# Tuning an antibody against a Veillonella ASCH domain

The target is an ASCH domain-containing protein from Veillonella.

Target sequence (residues unprefixed): MRALALWPIYATAVAVGDKKIEYRTWKTPYRGDILICATAKNQGKDLPRSMAICIVELYDIKPNKREAGLYDWHLRNVRLIEPFETKCKLNLYNLDCEPKIVDIHDADDIADYWESLGIIDLSDYREE

Starting antibody Fv (heavy chain H: and light chain L:, each numbered sequentially): VH: EVQLQQSGPELVKPGASVKVSCKASGYTFTSYLMYWVKQSHGKSLEWIGYIQPGNGGTSYNQKFKGKATLTVDKSSSTAFMHLNSLTSEDSAVYYCARWEVKNGKLFYYWGQGTSVTVSS VL: DIVLTQSPASLAVSLGQRATISCKASQSLPPRQLKRFNWYQQKPGQPPKLLIYAASNLQSAIPARFSGSGSGTDFTLNIHPVQEEDAATYYCQQRVNGRWTFGGGTKLEIK

Here is the predicted structure of the unmutated complex.
Amino acid sequence: MRALALWPIYATAVAVGDKKIEYRTWKTPYRGDILICATAKNQGKDLPRSMAICIVELYDIKPNKREAGLYDWHLRNVRLIEPFETKCKLNLYNLDCEPKIVDIHDADDIADYWESLGIIDLSDYREE
Amino acid sequence: EVQLQQSGPELVKPGASVKVSCKASGYTFTSYLMYWVKQSHGKSLEWIGYIQPGNGGTSYNQKFKGKATLTVDKSSSTAFMHLNSLTSEDSAVYYCARWEVKNGKLFYYWGQGTSVTVSS
Amino acid sequence: DIVLTQSPASLAVSLGQRATISCKASQSLPPRQLKRFNWYQQKPGQPPKLLIYAASNLQSAIPARFSGSGSGTDFTLNIHPVQEEDAATYYCQQRVNGRWTFGGGTKLEIK
């Protein structure tokens, strides 16, 4: 399966349906499903890290209208998966996996699901 | 079909240790946190801690640090809670539990409970 | 940590009447935390049973005579009409940052 690494905040934004365009300085003829992997970057305890978390369809790539050399990767049909640990690689790469789809779409339900697995830790209101 | 089957009642002396087990079935044991909860007679429920069975990671209520130790055996899909240096204050029913979100709804699964009696 | 204070500690209600159980949080719960506020029923010798989730949502297979309401610091469980099988202890619960905080419980007896 084709995979793409994103920082945890962007990978989460894809998973909850908020991020529909990924920006890259390169393009590919590939169209179809890509596995979204959150990198190891620490952006807080409420975000998955070092994990594959969803599948999304790459359906189009267009040159960015504002920056030469930048490309808009258009994404749709987000499907949450049972997350699994993986080491992220650069660019679009192949990962041998058979992800299992999870029928959860609401952002708060996704957060509860990840918390129930122990992959995120939701902070309480104002600890300091 | 999620089931959490706990070990039987324990009658123990002060100063001894006890190990309570919780055998899981009907789901992927390594994927979900396992919680442990204490309920003393006539009192409310207290969260003890949880363990992630896939990696062994734990989190404890500060009140139970040093008292309780949570472990798992992946091959038998069994979680364990070890209580040390028992006193009468440790006499309680202990539960293992897990939860999940499925189809936008919350589901909680509890073991049947394990009674621990510390007699002086 | 959030403390949940239930009142009354016990009550006796005649068959067919209304039982009202209160739970007060030590800090106001913002909307995201309301989703993680629950009510449980527990009968002797049994584990807790989820009645209400997200403060007001009725769990599957729970009769409509159970209802939950509230926001901020003040939450209420209502049982109307009370039936004999409702004799139990009721707990409010908040799930916060992987932690579970429970109220002290309210024992309901049927006269």

Every structure here is a model, and every binding outcome is predicted rather than measured.

## Around target residues D112 to G118

Q: H:S31 grazes L117, while H:L33 rests on G118 and shares a backbone hydrogen bond with S116. What do H:S31A and H:L33N do together?

A: They are predicted to weaken binding greatly. The mutant has no reliable pose, and the two mutations' effects cannot be separated.

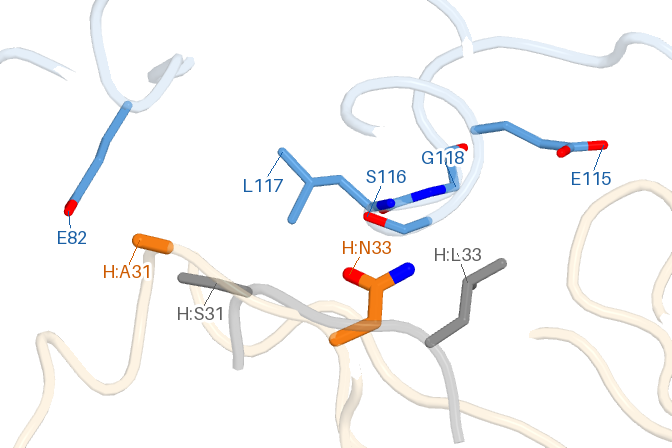
H:S31A and H:L33N near E82 and E115 to G118, with old side chains gray, new ones orange and target residues blue. Each close-up shows one of several predicted models, with close polar atoms joined by dashes; the text follows the consensus of the predictions, so the two can differ.

Q: H:Y32 lies against S116 and L117. How does H:Y32R fare?

A: It scores far below the starting design, with no dependable placement. A flexible, charged side chain probably substitutes poorly for a flat ring here.

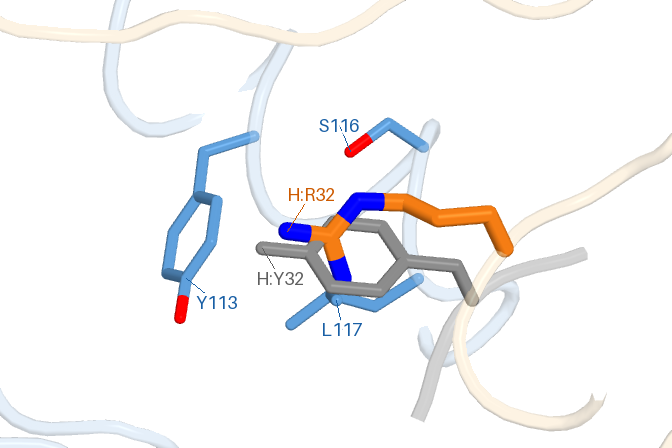
H:Y32R beside Y113, S116 and L117.

Q: L:R95 forms salt bridges with D112 and E115. What follows from L:R95S?

A: The mutation is computed to be unfavorable. The pose is uncertain, but short, neutral serine presumably leaves these acids short of a positive partner.

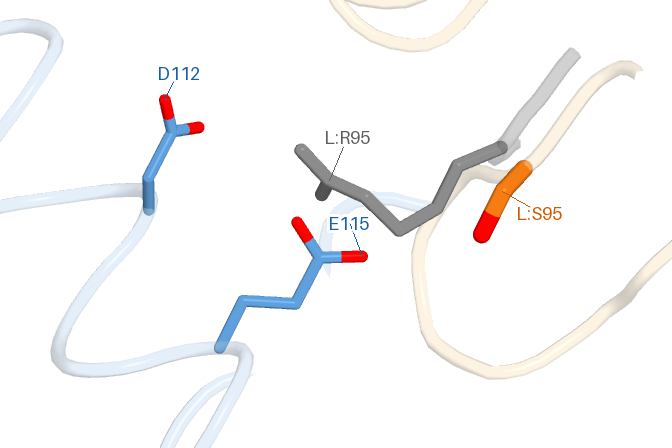
L:R95S with D112 and E115.

Q: What if H:Y32L replaces the ring touching S116 and L117 with leucine?

A: This is predicted to destabilize the complex severely, and no clear pose emerges. Hydrophobicity alone seems insufficient.

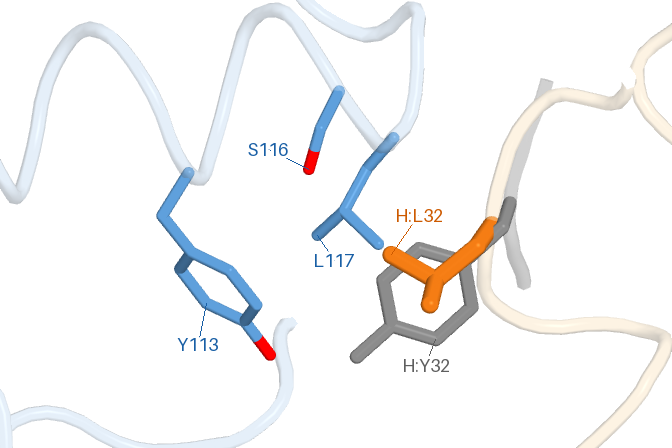
H:Y32L near Y113, S116 and L117.

Q: H:Q52 hydrogen-bonds to the backbone of L117. What does H:Q52W do?

A: It scores far below the starting design, which remains the current lead. The mutant cannot be placed confidently; bulky tryptophan may be unable to reproduce glutamine's bond.

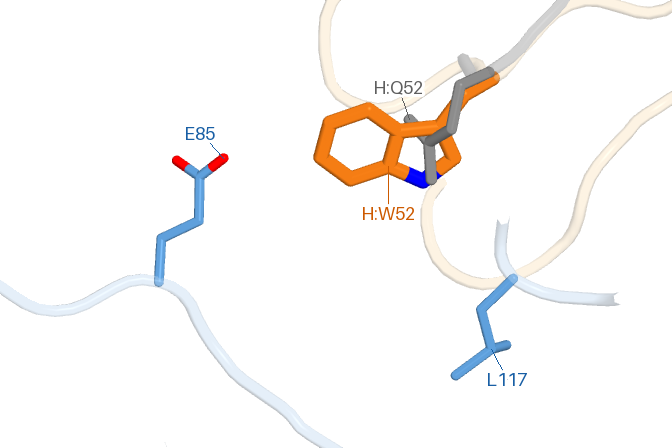
H:Q52W overlaid on the earlier design's pose, with E85 and L117.

## The flanks of the target helix

Q: L:N97 sits against S123, in the loop after the target helix. What comes of L:N97Q?

A: It is predicted to strengthen binding and becomes the current lead. Glutamine keeps S123, adds packing against L122 and forms a backbone-to-backbone hydrogen bond with it. The longer side chain may let the two loops settle together.

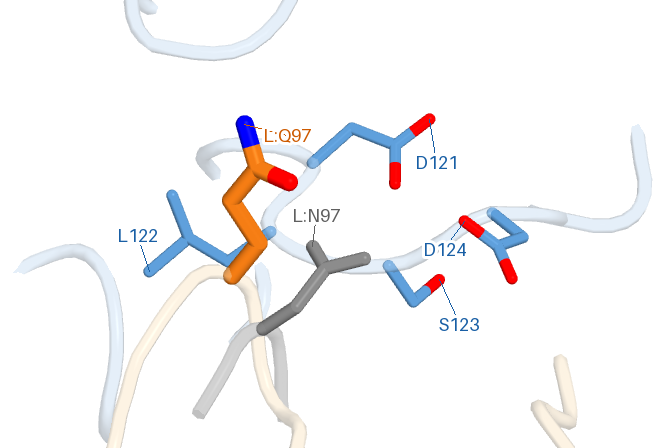
L:N97Q alongside D121, L122, S123 and D124.

Q: H:S31 brushes S116 and L117, and H:G104 hardly reaches D109. What happens with H:S31L plus H:G104S?

A: The pair scores above the current lead, and both are kept. Leucine packs against E82 and L117, while serine hydrogen-bonds to D109. The added nonpolar surface, the new hydroxyl or both could be responsible.

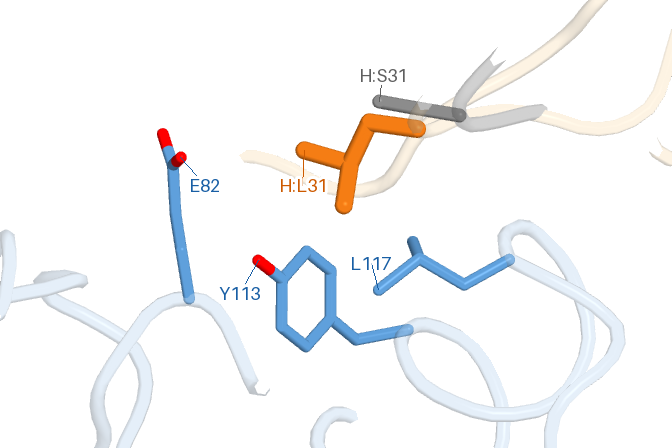
H:S31L with E82, Y113 and L117.

## The helix and its acidic face

Q: H:Y32 now contacts Y113 as well as S116 and L117. How does H:Y32E compare?

A: It is computed to be strongly unfavorable. Glutamate only skims S116 and L117, and H:L31 loses L117. Removing the ring likely loosens this patch, and negative charge may suit the acidic target poorly.

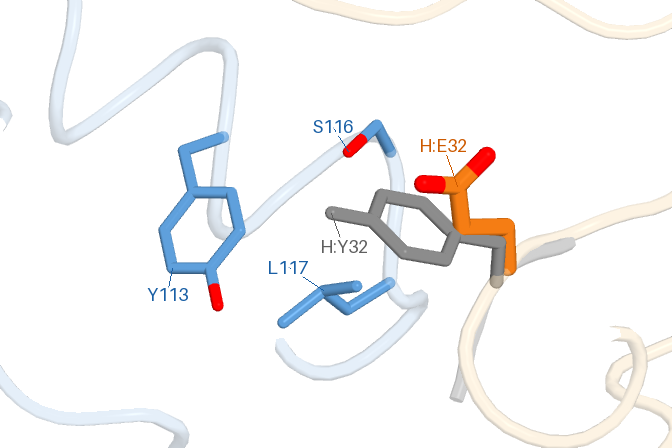
H:Y32E beside Y113, S116 and L117.

Q: L:R36 makes salt bridges to D112 and E115 and touches L122. What is the effect of L:R36P?

A: Binding is predicted to weaken sharply, with no trustworthy pose. Proline removes the charge and may also distort the first light-chain loop.

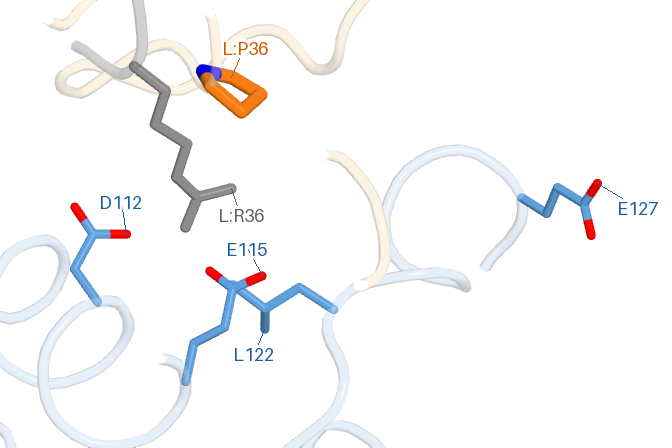
L:R36P with D112, E115, L122 and E127.

Q: Next door, L:K35 forms a salt bridge with D109. Does L:K35R make a difference?

A: It is predicted to stabilize the complex and joins the current lead. Arginine bridges both D109 and D112 and leans on D108. Its broad guanidinium group probably suits these clustered acids.

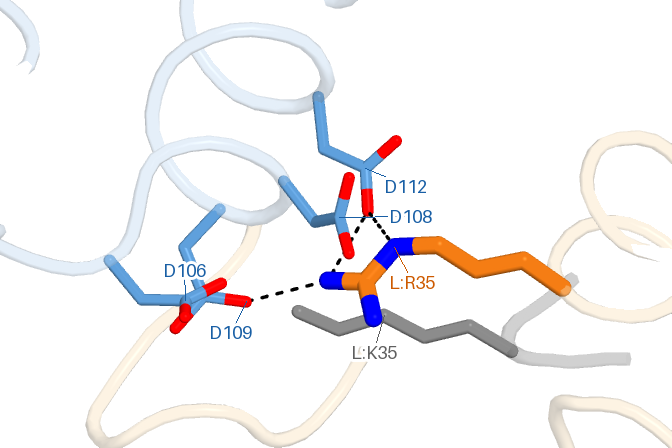
L:K35R among D106, D108, D109 and D112.

## The CDR3 loops and their neighbors

Q: H:L106 lightly touches D112, as L:G98 does E115. What do H:L106I and L:G98S bring?

A: Together they are computed to be favorable, and both carry forward. Isoleucine still only grazes D112, whereas serine hydrogen-bonds to E115 and the L122 backbone and packs against L122. Elsewhere, L:P30 meets E127, L:R32 forms a salt bridge with D108 and L:Q97 bonds to the Y125 backbone, although L:R36 loses L122. The contacts suggest a role for the hydroxyl, but neither mutation is tested alone.

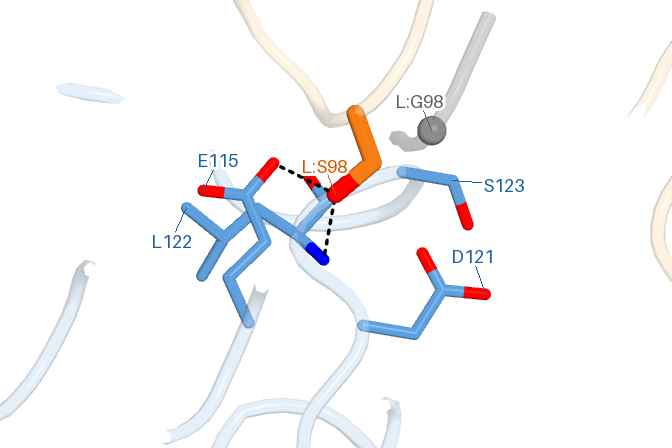
L:G98S near E115, D121, L122 and S123.

Q: H:L31 rests against E82 and L117, while H:I106 just reaches D112. Where do H:L31I and H:I106N leave the design?

A: The mutant scores below the current lead. H:I31 keeps E82 but loses L117, H:N106 stays marginal, and H:V101 gains contact with I104. Isoleucine's earlier branching may cost useful packing, though the asparagine could also matter.

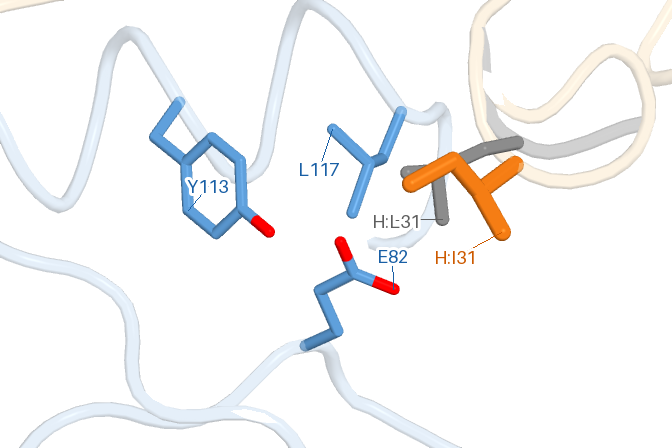
H:L31I beside E82, Y113 and L117.

Q: H:L33 covers S116 to G118 and bonds to the S116 backbone; L:S98 bonds to E115 and L122. What about H:L33Q with L:S98F?

A: The combination is predicted to destabilize the complex greatly. Glutamine retains the backbone bond but packs only against G118. Phenylalanine trades serine's hydrogen bonds for contact with E115, I120 and D121. L:Q97 loses its bond to Y125, which L:R32 now engages. Lost packing, lost hydrogen bonds or both may outweigh the gains.

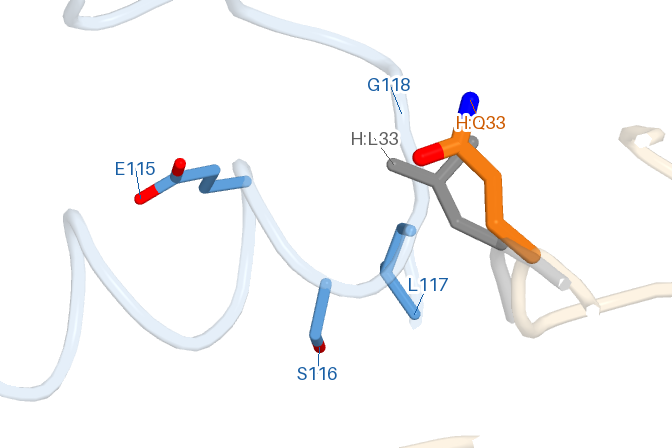
H:L33Q with E115, S116, L117 and G118.

Q: H:S104 hydrogen-bonds to D109. How does H:S104P turn out?

A: It is predicted to weaken binding. Proline makes no lasting target contact, and L:S98 loses its bond to E115, though H:V101 picks up I104. The missing hydroxyl and a stiffer loop are plausible causes.

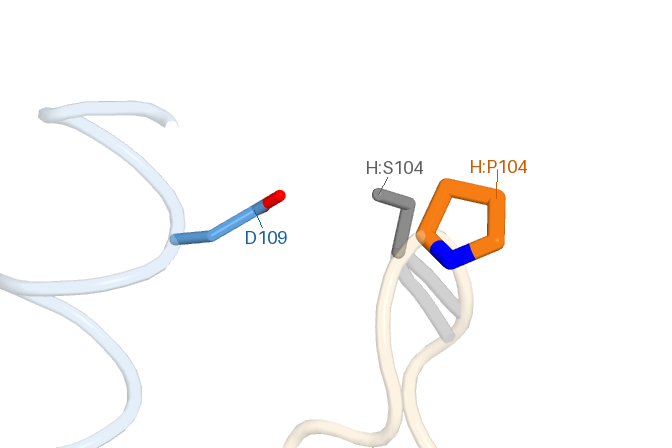
H:S104P near D109.

Q: L:R35 touches D108 and pairs with D109 and D112. What happens on restoring lysine with L:R35K?

A: The mutant scores far below the current lead. Lysine keeps both salt bridges and bonds to the D108 backbone, so local contacts do not explain the drop. Farther away, H:Y32 gains Y113, but L:Q97 and L:S98 lose their bonds to the Y125 and L122 backbones. Arginine may help position the light chain as a whole.

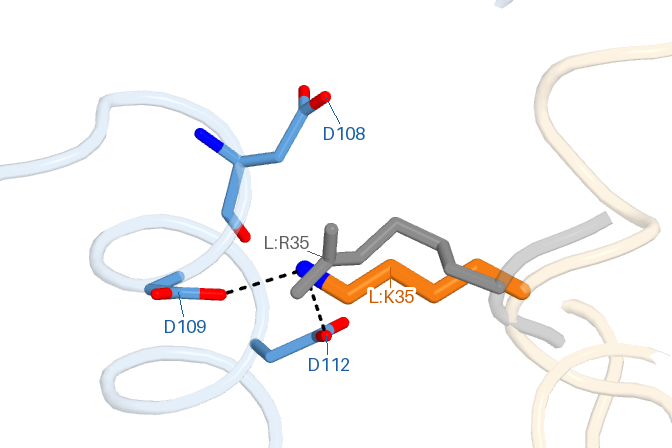
L:R35K with D108, D109 and D112.

Q: H:Y32 and H:L33 both lie against S116 and L117, with the leucine also reaching G118. What results from H:Y32T plus H:L33I?

A: The pair is computed to be unfavorable. Threonine touches only S116, isoleucine keeps just the backbone bond to S116, and H:V101 exchanges D109 for I104. These beta-branched residues probably cover the helix end less fully, though their separate effects are unknown.

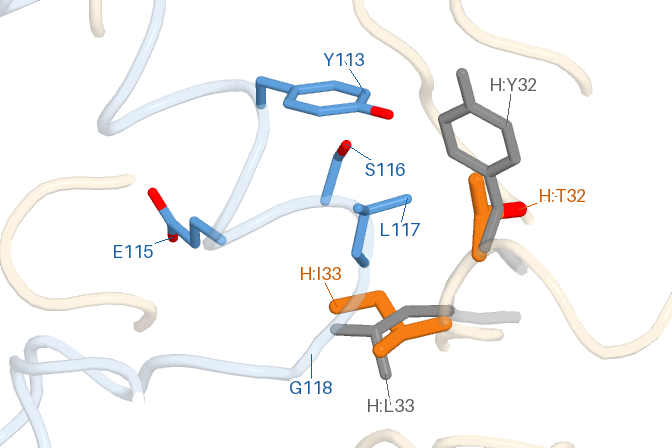
H:Y32T and H:L33I near Y113 and E115 to G118.

## What this target wants from a binder

The best design carries H:S31L, H:G104S, H:L106I, L:K35R, L:N97Q and L:G98S, and is predicted to bind far more strongly than the start.

Final sequences: VH: EVQLQQSGPELVKPGASVKVSCKASGYTFTLYLMYWVKQSHGKSLEWIGYIQPGNGGTSYNQKFKGKATLTVDKSSSTAFMHLNSLTSEDSAVYYCARWEVKNSKIFYYWGQGTSVTVSS VL: DIVLTQSPASLAVSLGQRATISCKASQSLPPRQLRRFNWYQQKPGQPPKLLIYAASNLQSAIPARFSGSGSGTDFTLNIHPVQEEDAATYYCQQRVQSRWTFGGGTKLEIK

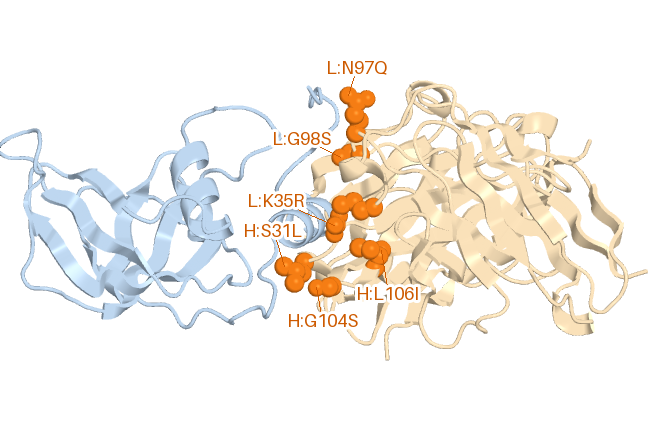
The final complex, with the target pale blue, the binder pale orange and side chains that differ from the start as orange spheres.

The predictions favor positive charge facing the acidic helix. Arginines at L:32, L:35, L:36 and L:95 collectively pair with D108, D109, D112 and E115, and at L:35 arginine scores above lysine in both comparisons.

Around S116 to G118, the models prefer close packing from tyrosine at H:32, flanked by leucines at H:31 and H:33, although the leucine evidence comes from paired mutations. H:W99 and H:V101 also lie along the helix but are never varied.

Toward the edges, the favored residues are neutral hydrogen bonders: glutamines at H:52 and L:97 reaching the target backbone, and serines at H:104 and L:98, each introduced in a pair, meeting D109 and E115.

The predictions argue against removing the H:32 ring, giving up the tested arginines, placing proline at L:36 or H:104, or putting bulky aromatics at H:52 and possibly L:98.